The target was a DUF4433 domain-containing protein from a marine sediment metagenome.

Target sequence: MKLANLFENENKYLYHVTFTKNVPRIKEKGLLQFEPSNWIRGEGGKRYNEDAGIFAFEHPEDAFRWAFKMQWDMDDKDISIVRLNMGEHWEDDPAEDPIARAGSQGRWLRSRRNRKAEEILDSFRFDDFGSPKDLGIDQEEWIDQIVKTLRS

Starting minibinder sequence: MLTVERREENGVTIYTQRMRGVELKVYLSEDEVRISAEDDAKTVEELVENVDEDDLFSAFKKIEEKAEFKSERLKRSFKNLMDNIMFEVKFR

Predicted complex (target, then binder):
Amino acid sequence: MKLANLFENENKYLYHVTFTKNVPRIKEKGLLQFEPSNWIRGEGGKRYNEDAGIFAFEHPEDAFRWAFKMQWDMDDKDISIVRLNMGEHWEDDPAEDPIARAGSQGRWLRSRRNRKAEEILDSFRFDDFGSPKDLGIDQEEWIDQIVKTLRS
Amino acid sequence: MLTVERREENGVTIYTQRMRGVELKVYLSEDEVRISAEDDAKTVEELVENVDEDDLFSAFKKIEEKAEFKSERLKRSFKNLMDNIMFEVKFR
Repeated sequence: MKLANLFENENKYLYHVTFTKNVPRIKEKGLLQFEPSNWIRGEGGKRYNEDAGIFAFEHPEDAFRWAFKMQWDMDDKDISIVRLNMGEHWEDDPAEDPIARAGSQGRWLRSRRNRKAEEILDSFRFDDFGSPKDLGIDQEEWIDQIVKTLRS
Repeated sequence: MLTVERREENGVTIYTQRMRGVELKVYLSEDEVRISAEDDAKTVEELVENVDEDDLFSAFKKIEEKAEFKSERLKRSFKNLMDNIMFEVKFR
């Protein structure tokens, strides 16, 4: 069995973008559908506030680019990406913008169920990834390294 | 037509998106960014020299105000373009 086939048959990861201040509670209690202090549905995104659900990205680049958008749009600039085991009962995000989705690397997903704390693997602060300039590499290589880190 | 076209010419990267009779363009170079939105009735443009993220964001907001996009789809398309360019500028 090739190593690539083994990874395809193991747990898939999903990536949830949130404020860093939420991470300790998420690690303790998981992701809860209707807990306002959790900010799981996002404070500024109309689609996150209008639908009950936990949102996640299949591809880590999509989560990383969303974290940038969230950092730019929100008053709280401290954003984290939470890595999850995929588990069951994820569906395509029904409120996705087809234009934004057309440029994405993977699926945008929604869970209508709470996610248990045991599904939370780790978290990564957006600002800890630095920049291509600081690392002395081009943007494409930098993104590849981010993806590798988030999949490790 | 829903995707952003990207090409490079003489050190300038040109992003073009056409939707619902509106053409959105961004000319990205090392030193400046030019943003335009054009339809049958008008063309609106902004130029950002000595590219700074806050000035670039302000320029996109000025385009949005001047263009008065008619549909939510155009507004989302413009927002998506803005997010991509802001990312490119910050992380190039």

All structures and binding outcomes were computed from models of the interface, and none was measured.

The first mutant carried the binder substitutions K79I, D83E and F91H, and was predicted to bind far less tightly than the starting design, which served as the baseline. It could not be placed reliably on the target. In the baseline, K79 and D83 of binder helix 2 lay near target K69, with K79 forming a salt bridge to target D73. Binder F91, in the C-terminal loop, nestled among target F68, F126, S131, P132 and W142, and its backbone hydrogen-bonded to target Q139. A polar histidine may have suited that largely aromatic pocket poorly, although isoleucine also ruled out the salt bridge.

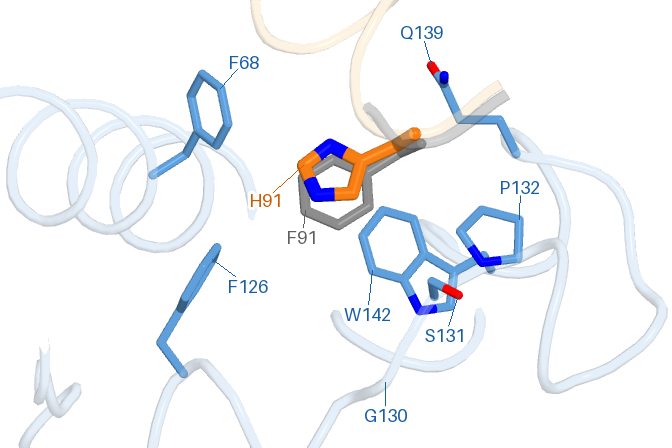
F91H near target F68, F126, P132 and W142, with the old side chain in gray, the new one in orange and target residues in blue. Here and below, any dashes link polar atoms that lie close in one sampled model; the description keeps to bonds found in a majority of the models.

With L2F, Q17N and F91K in place, predicted binding was far weaker than for the baseline, and no dependable complex emerged. Binder L2, in the N-terminal loop, and Q17, in strand 2, had only grazed target I99. Suspicion therefore fell on F91K, which put a charge where a ring had met nonpolar surface.

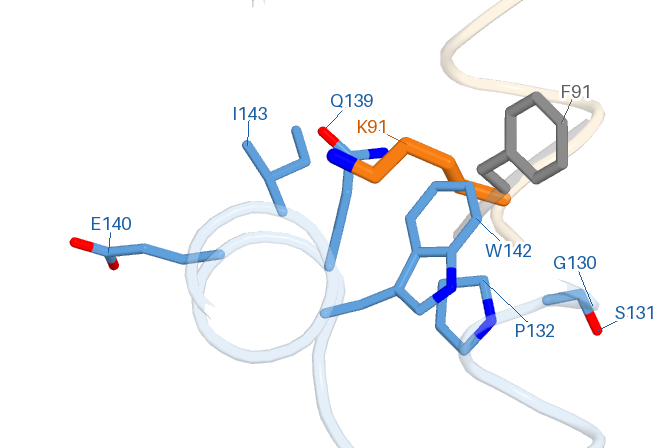
F91K, overlaid on the earlier design's pose, near target P132, Q139 and W142.

In the model, E53R, R76N and F87L seemed to diminish affinity sharply, leaving the binding mode unresolved. Binder F87, on helix 2, had rested against target F64, R65, F68 and I143, a patch that the smaller leucine might have covered incompletely. E53R also reversed a charge on binder helix 1 beside target W72, while binder R76 had only brushed target D97.

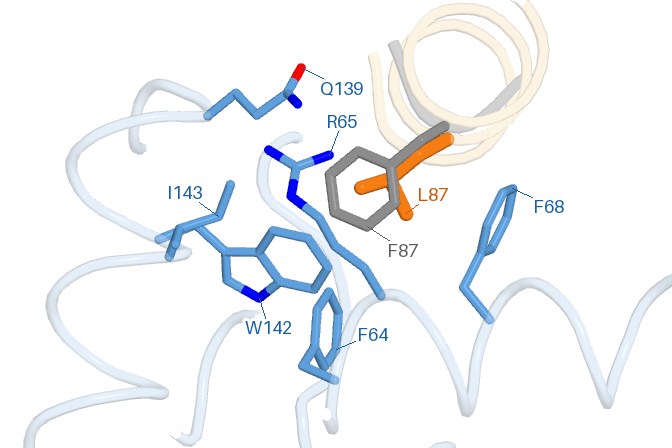
F87L near target F64, R65, F68 and I143.

Against the baseline, F57L, D83E and F87R were predicted to lose heavily, with no credible placement. Binder F57, on helix 1, had leaned on target W72, and D83E lengthened the acid beside target K69. Arginine at binder position 87 was the likeliest liability, since it would bring a positive charge to a hydrophobic patch bordered by target R65.

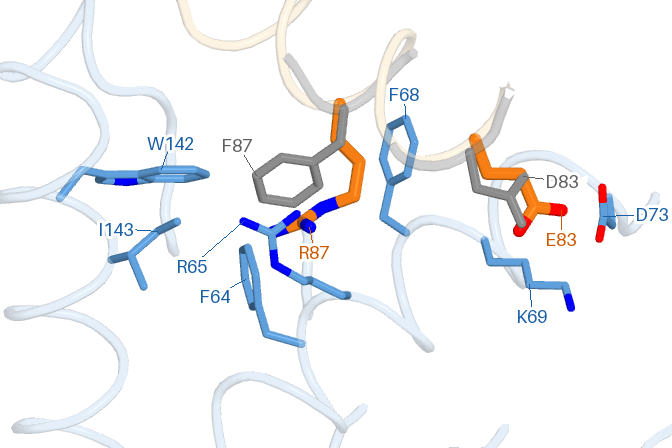
F87R and D83E, overlaid on the earlier design's pose, near target F64, R65, F68 and K69.

The R20E, A37G and E88D mutant was expected to bind more tightly than the baseline, and replaced it. On binder helix 2, the shorter D88 kept the hydrogen bond to target Q139. Binder positions 20, in a loop, and 37, in strand 4, made no lasting target contact before or after. Elsewhere, binder L2 and M19 reached target A102, and binder D83 formed a salt bridge with target K69, while the bridge from binder K79 to target D73 disappeared. The gain may have reflected a subtle reseating, but could not be assigned to one substitution.

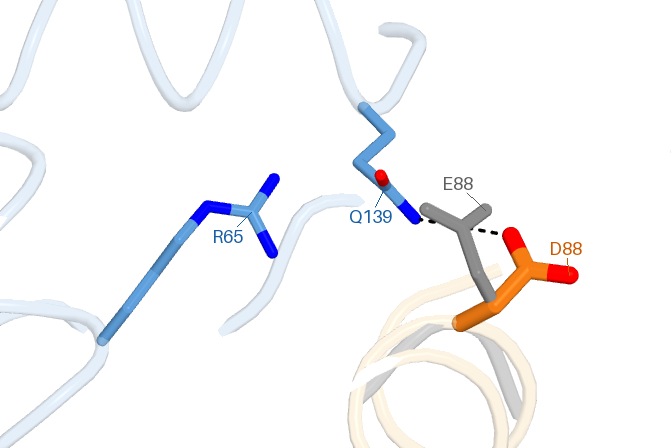
E88D beside target R65 and Q139.

With F57L, R73M and D88L, computed binding was much weaker than for the new baseline. Binder L57 still touched target W72, and M73, on binder helix 2, gained contact with target P98 and I99. However, leucine at binder position 88 could not hydrogen-bond to target Q139, and binder L2 left target A102. The added nonpolar contact apparently did not offset these losses.

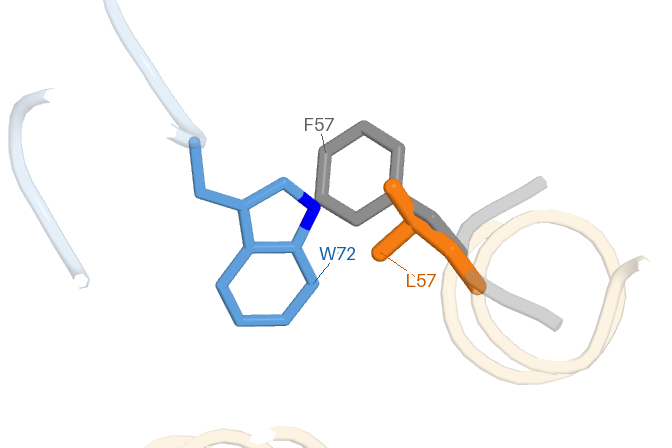
F57L beside target W72.

F57L, D88A and F91M appeared to reduce predicted affinity greatly. Binder L57 stayed on target W72, but A88 gave up the hydrogen bond to target Q139, although the backbone of binder F87 gained one. Binder M91 kept its backbone bond and its contacts with target F68 and W142, yet lost target F126, S131 and P132. A flexible chain seemed to fill this pocket less well than a ring.

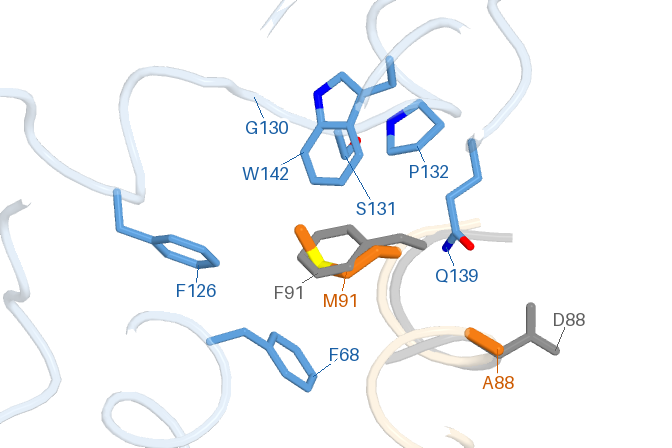
F91M and D88A near target F68, F126, Q139 and W142.

Compared with the baseline, M86F, K90P and F91W were a large predicted loss and yielded no trustworthy complex. On binder helix 2, M86 had touched target F68 and W72, and K90 had lain along target F68. Proline could have distorted the end of the helix, and the bulkier rings at 86 and 91 could have crowded the interface.

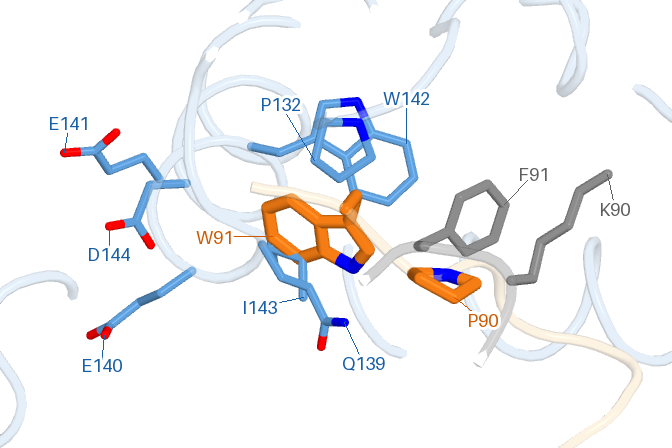
F91W and K90P, overlaid on the earlier design's pose, near target P132, Q139 and W142.

The L2I, D83N and F87T mutant was predicted to bind far less tightly than the baseline, and its position on the target was uncertain. L2I altered the binder's contact with target I99 and A102, and D83N removed the charge paired with target K69. Threonine at binder position 87 was probably too small and polar to cover target F64 and F68.

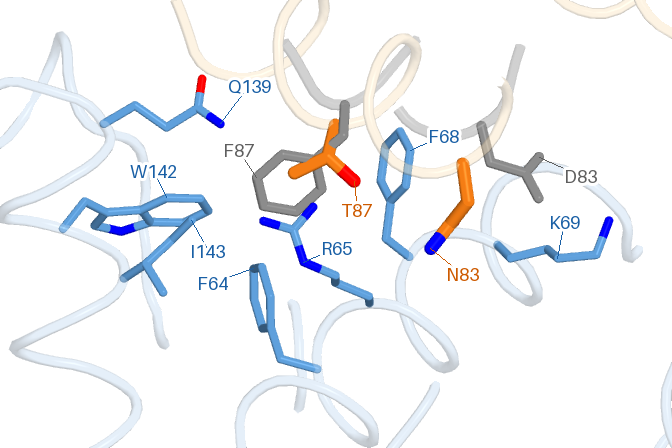
F87T and D83N near target F64, F68, K69 and I143.

With L2F, S77F and M86F, modelled binding fell well below the baseline. Binder F2 left target I99 and A102 and merely skimmed target G103, while binder F86 lost target W72 and scarcely reached target F68. On binder helix 2, F77 and R73 settled against target I99 as N80 withdrew, and R76 formed a salt bridge with target D97. Larger side chains had thus made less contact at positions 2 and 86, suggesting a poor match in shape.

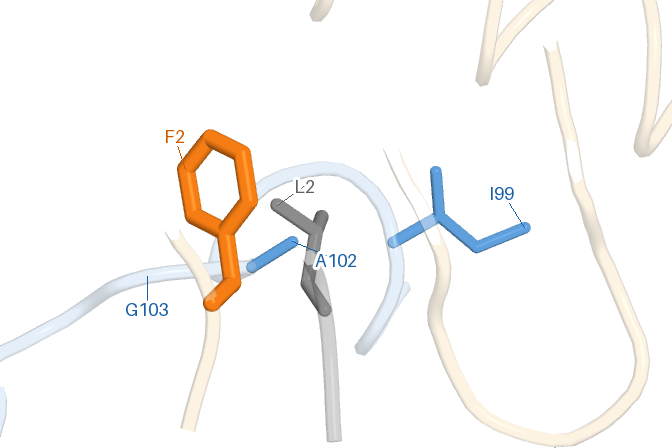
L2F near target I99, A102 and G103.

F57Y, R76K and F87W seemed to leave predicted affinity intact, and the baseline was retained. Binder Y57 stayed on target W72 and hydrogen-bonded to target D73, while binder K76 added target I99 to its contact with D97. Binder W87 kept the phenylalanine's contacts, extended to target W142 and hydrogen-bonded to target Q139. However, binder F91 lost target F126 and its own backbone bond to Q139, so gains and losses may have cancelled.

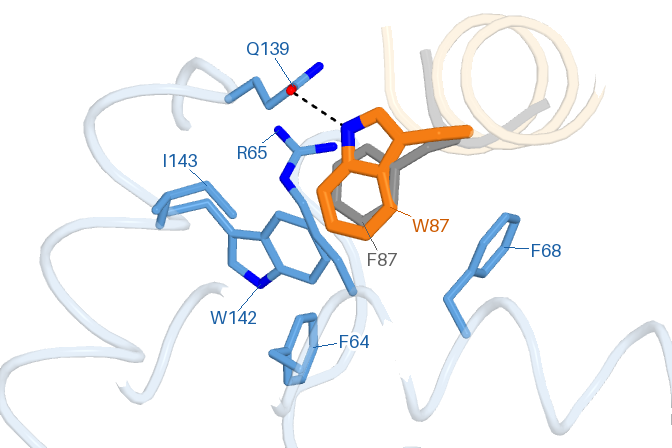
F87W near target F64, F68, Q139 and W142.

Against the baseline, M86Y, F87D and D88Q were expected to lose by a wide margin, and no convincing arrangement was found. Aspartate at binder position 87 would face hydrophobic target F64, F68 and I143, probably at a high cost in lost hydration. The mutant also replaced the binder's flexible M86 with a ring and neutralized the acid facing target Q139.

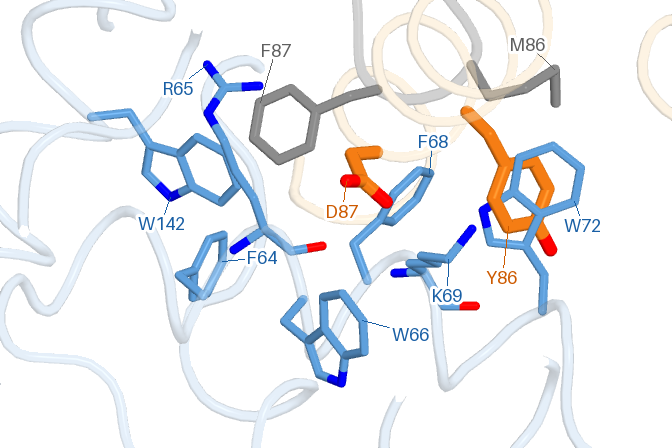
F87D and M86Y, overlaid on the earlier design's pose, near target F64, R65, F68 and W72.

The F57I, E64R and F91Y mutant was predicted to bind less tightly than the baseline. Binder I57 remained on target W72, R64 on binder helix 1 just reached target D73, and binder R76 gained a salt bridge to target D97. Binder Y91 preserved most of the phenylalanine's contacts but lost target F126. The similar ring may explain why the decline was not large, though the hydroxyl perhaps disturbed the fit.

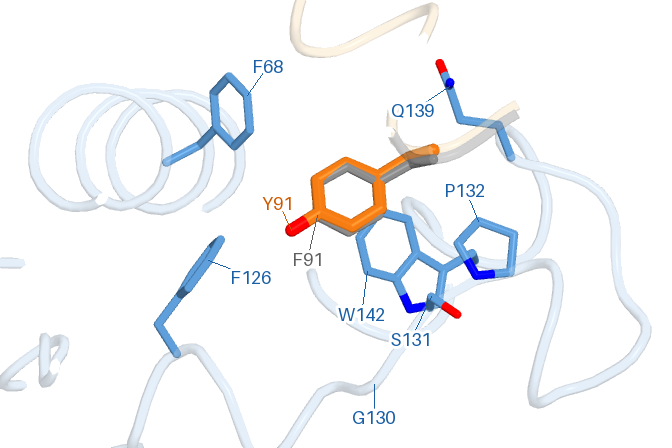
F91Y near target F68, F126, P132 and W142.

With F57A, R73N and F87W, computed binding was about the same as for the baseline, which was kept. Binder W87 again reached target Q139 and W142, while binder F91 again lost target F126 and its backbone bond, suggesting that the neighboring rings competed for space. Binder N73, like the arginine before it, only grazed target I99, and binder D83 gained a hydrogen bond to target W72. Even alanine at binder position 57 touched W72, so a ring there appeared dispensable, at least in this combination.

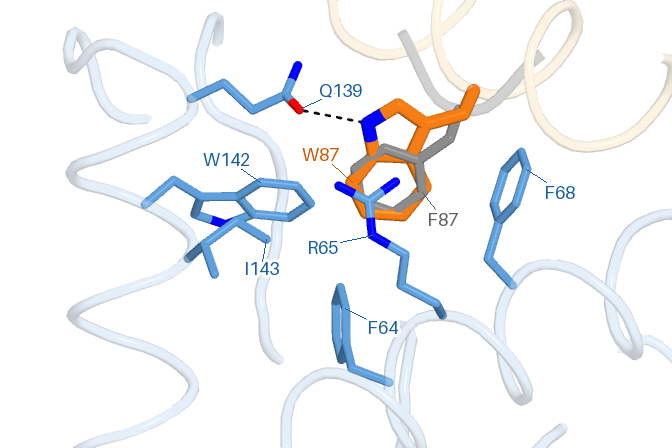
F87W near target R65, F68, Q139 and W142.

L2M, F57A and F91I seemed to diminish predicted affinity severely, with no reliable binding geometry. L2M changed the binder residue lying against target I99 and A102. Since F57A had just been tolerated, the stronger suspect was F91I, whose branched side chain could not reproduce a flat ring against target F68 and W142.

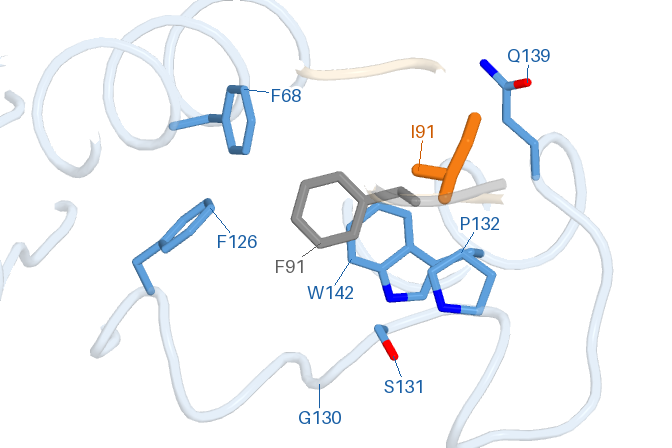
F91I near target F68, F126, P132 and W142.

Against the baseline, G37I, S77A and K90R were a predicted win, and all were carried forward. Binder R90 still lay along target F68 and added a hydrogen bond to target Q71, consistent with the longer reach of arginine. Binder A77 sat against hydrophobic target I99, which serine had hardly touched. Binder I37 made no stable target contact, though it might have steadied its strand. Binder T3 took over from M19 in touching target A102, and binder E53 gained packing and a hydrogen bond with target W72. The individual contributions were not separated.

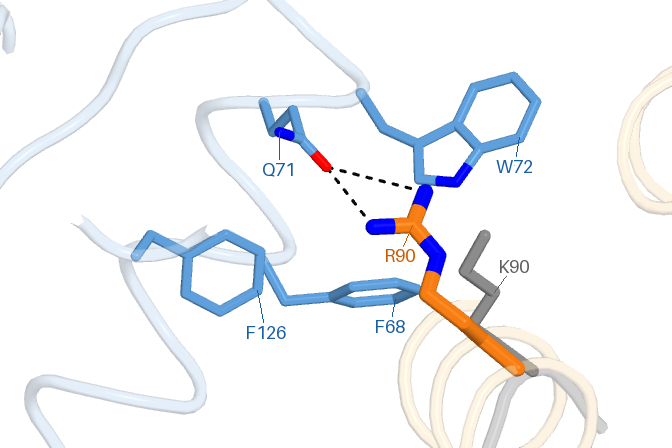
K90R near target F68, Q71 and W72.

The M19I, V22I and R90M mutant was expected to bind much less tightly than this baseline. Binder I19, in strand 2, still touched target I99, and position 22, in strand 3, remained without steady target contact. Binder M90 kept target F68 but could not hydrogen-bond to target Q71. Binder E53 lost its hydrogen bond to target W72, and binder T3 and N80 left target A102 and I99, respectively. New salt bridges, from binder R73 to target D97 and binder D88 to target R65, apparently did not compensate, nor did contact between binder F87 and target W142.

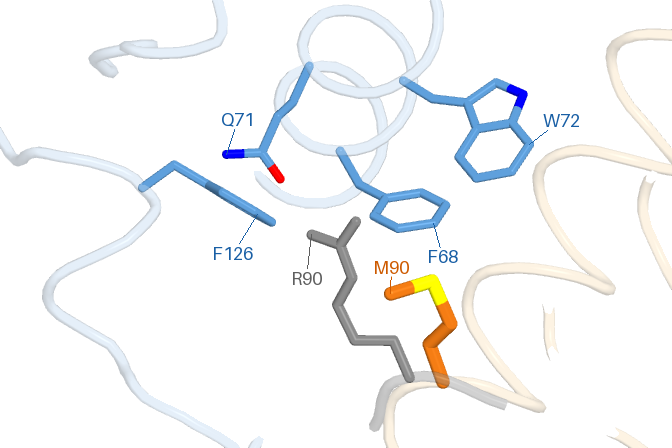
R90M near target F68, Q71 and W72.

With E53V, N84F and F91L, predicted binding was far weaker than for the baseline, and the complex could not be modelled with confidence. Valine at binder position 53 removed the group that hydrogen-bonded to target W72, and N84F added bulk on binder helix 2 near target R65. Leucine at binder position 91 may also have underfilled the aromatic pocket.

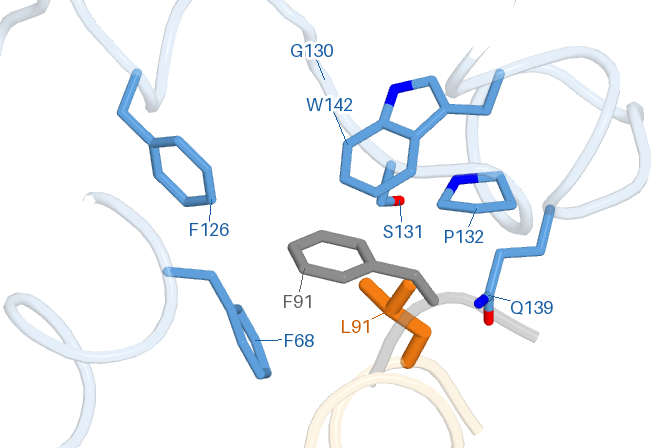
F91L near target F68, F126, P132 and W142.

The best design overall was therefore the G37I, S77A and K90R mutant. It differed from the start by R20E, A37I, S77A, E88D and K90R, and was predicted to bind more tightly through a confidently modelled interface.

Final sequence: MLTVERREENGVTIYTQRMEGVELKVYLSEDEVRISIEDDAKTVEELVENVDEDDLFSAFKKIEEKAEFKSERLKRAFKNLMDNIMFDVRFR

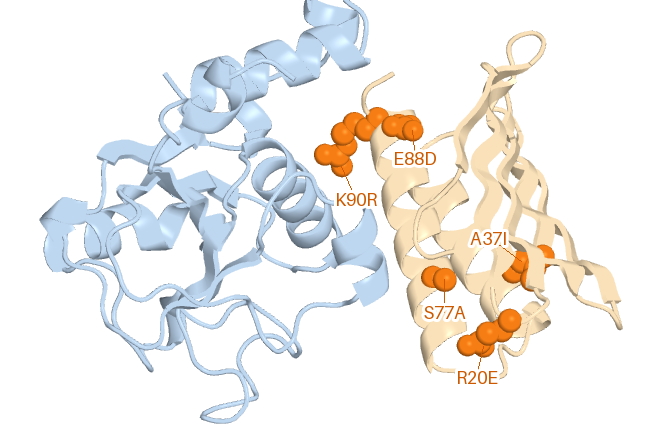
The whole final complex, with the target in pale blue, the binder in pale orange and side chains that differ from the start as orange spheres.

The predictions favored an interface carried by binder helix 2 and the loop after it, with aromatic rings around target F68. Binder position 91 did best as phenylalanine, among target F68, F126, P132 and W142, and every mutant that replaced it fared worse. Position 87 called for phenylalanine or tryptophan against target F64, R65, F68 and I143, with flexible methionine beside it at 86. Around this core, the favored binder residues were D83 for target K69, D88 for target Q139, R90 for target Q71, E53 for target W72 and A77 for target I99, while position 57 was more permissive. Because substitutions always came in groups, these preferences remained inferences. The predictions argued against charged or smaller side chains at 87, any replacement at 91, rings at 86, proline at 90, and trading the hydrogen-bonding groups at 53, 88 and 90 for nonpolar ones.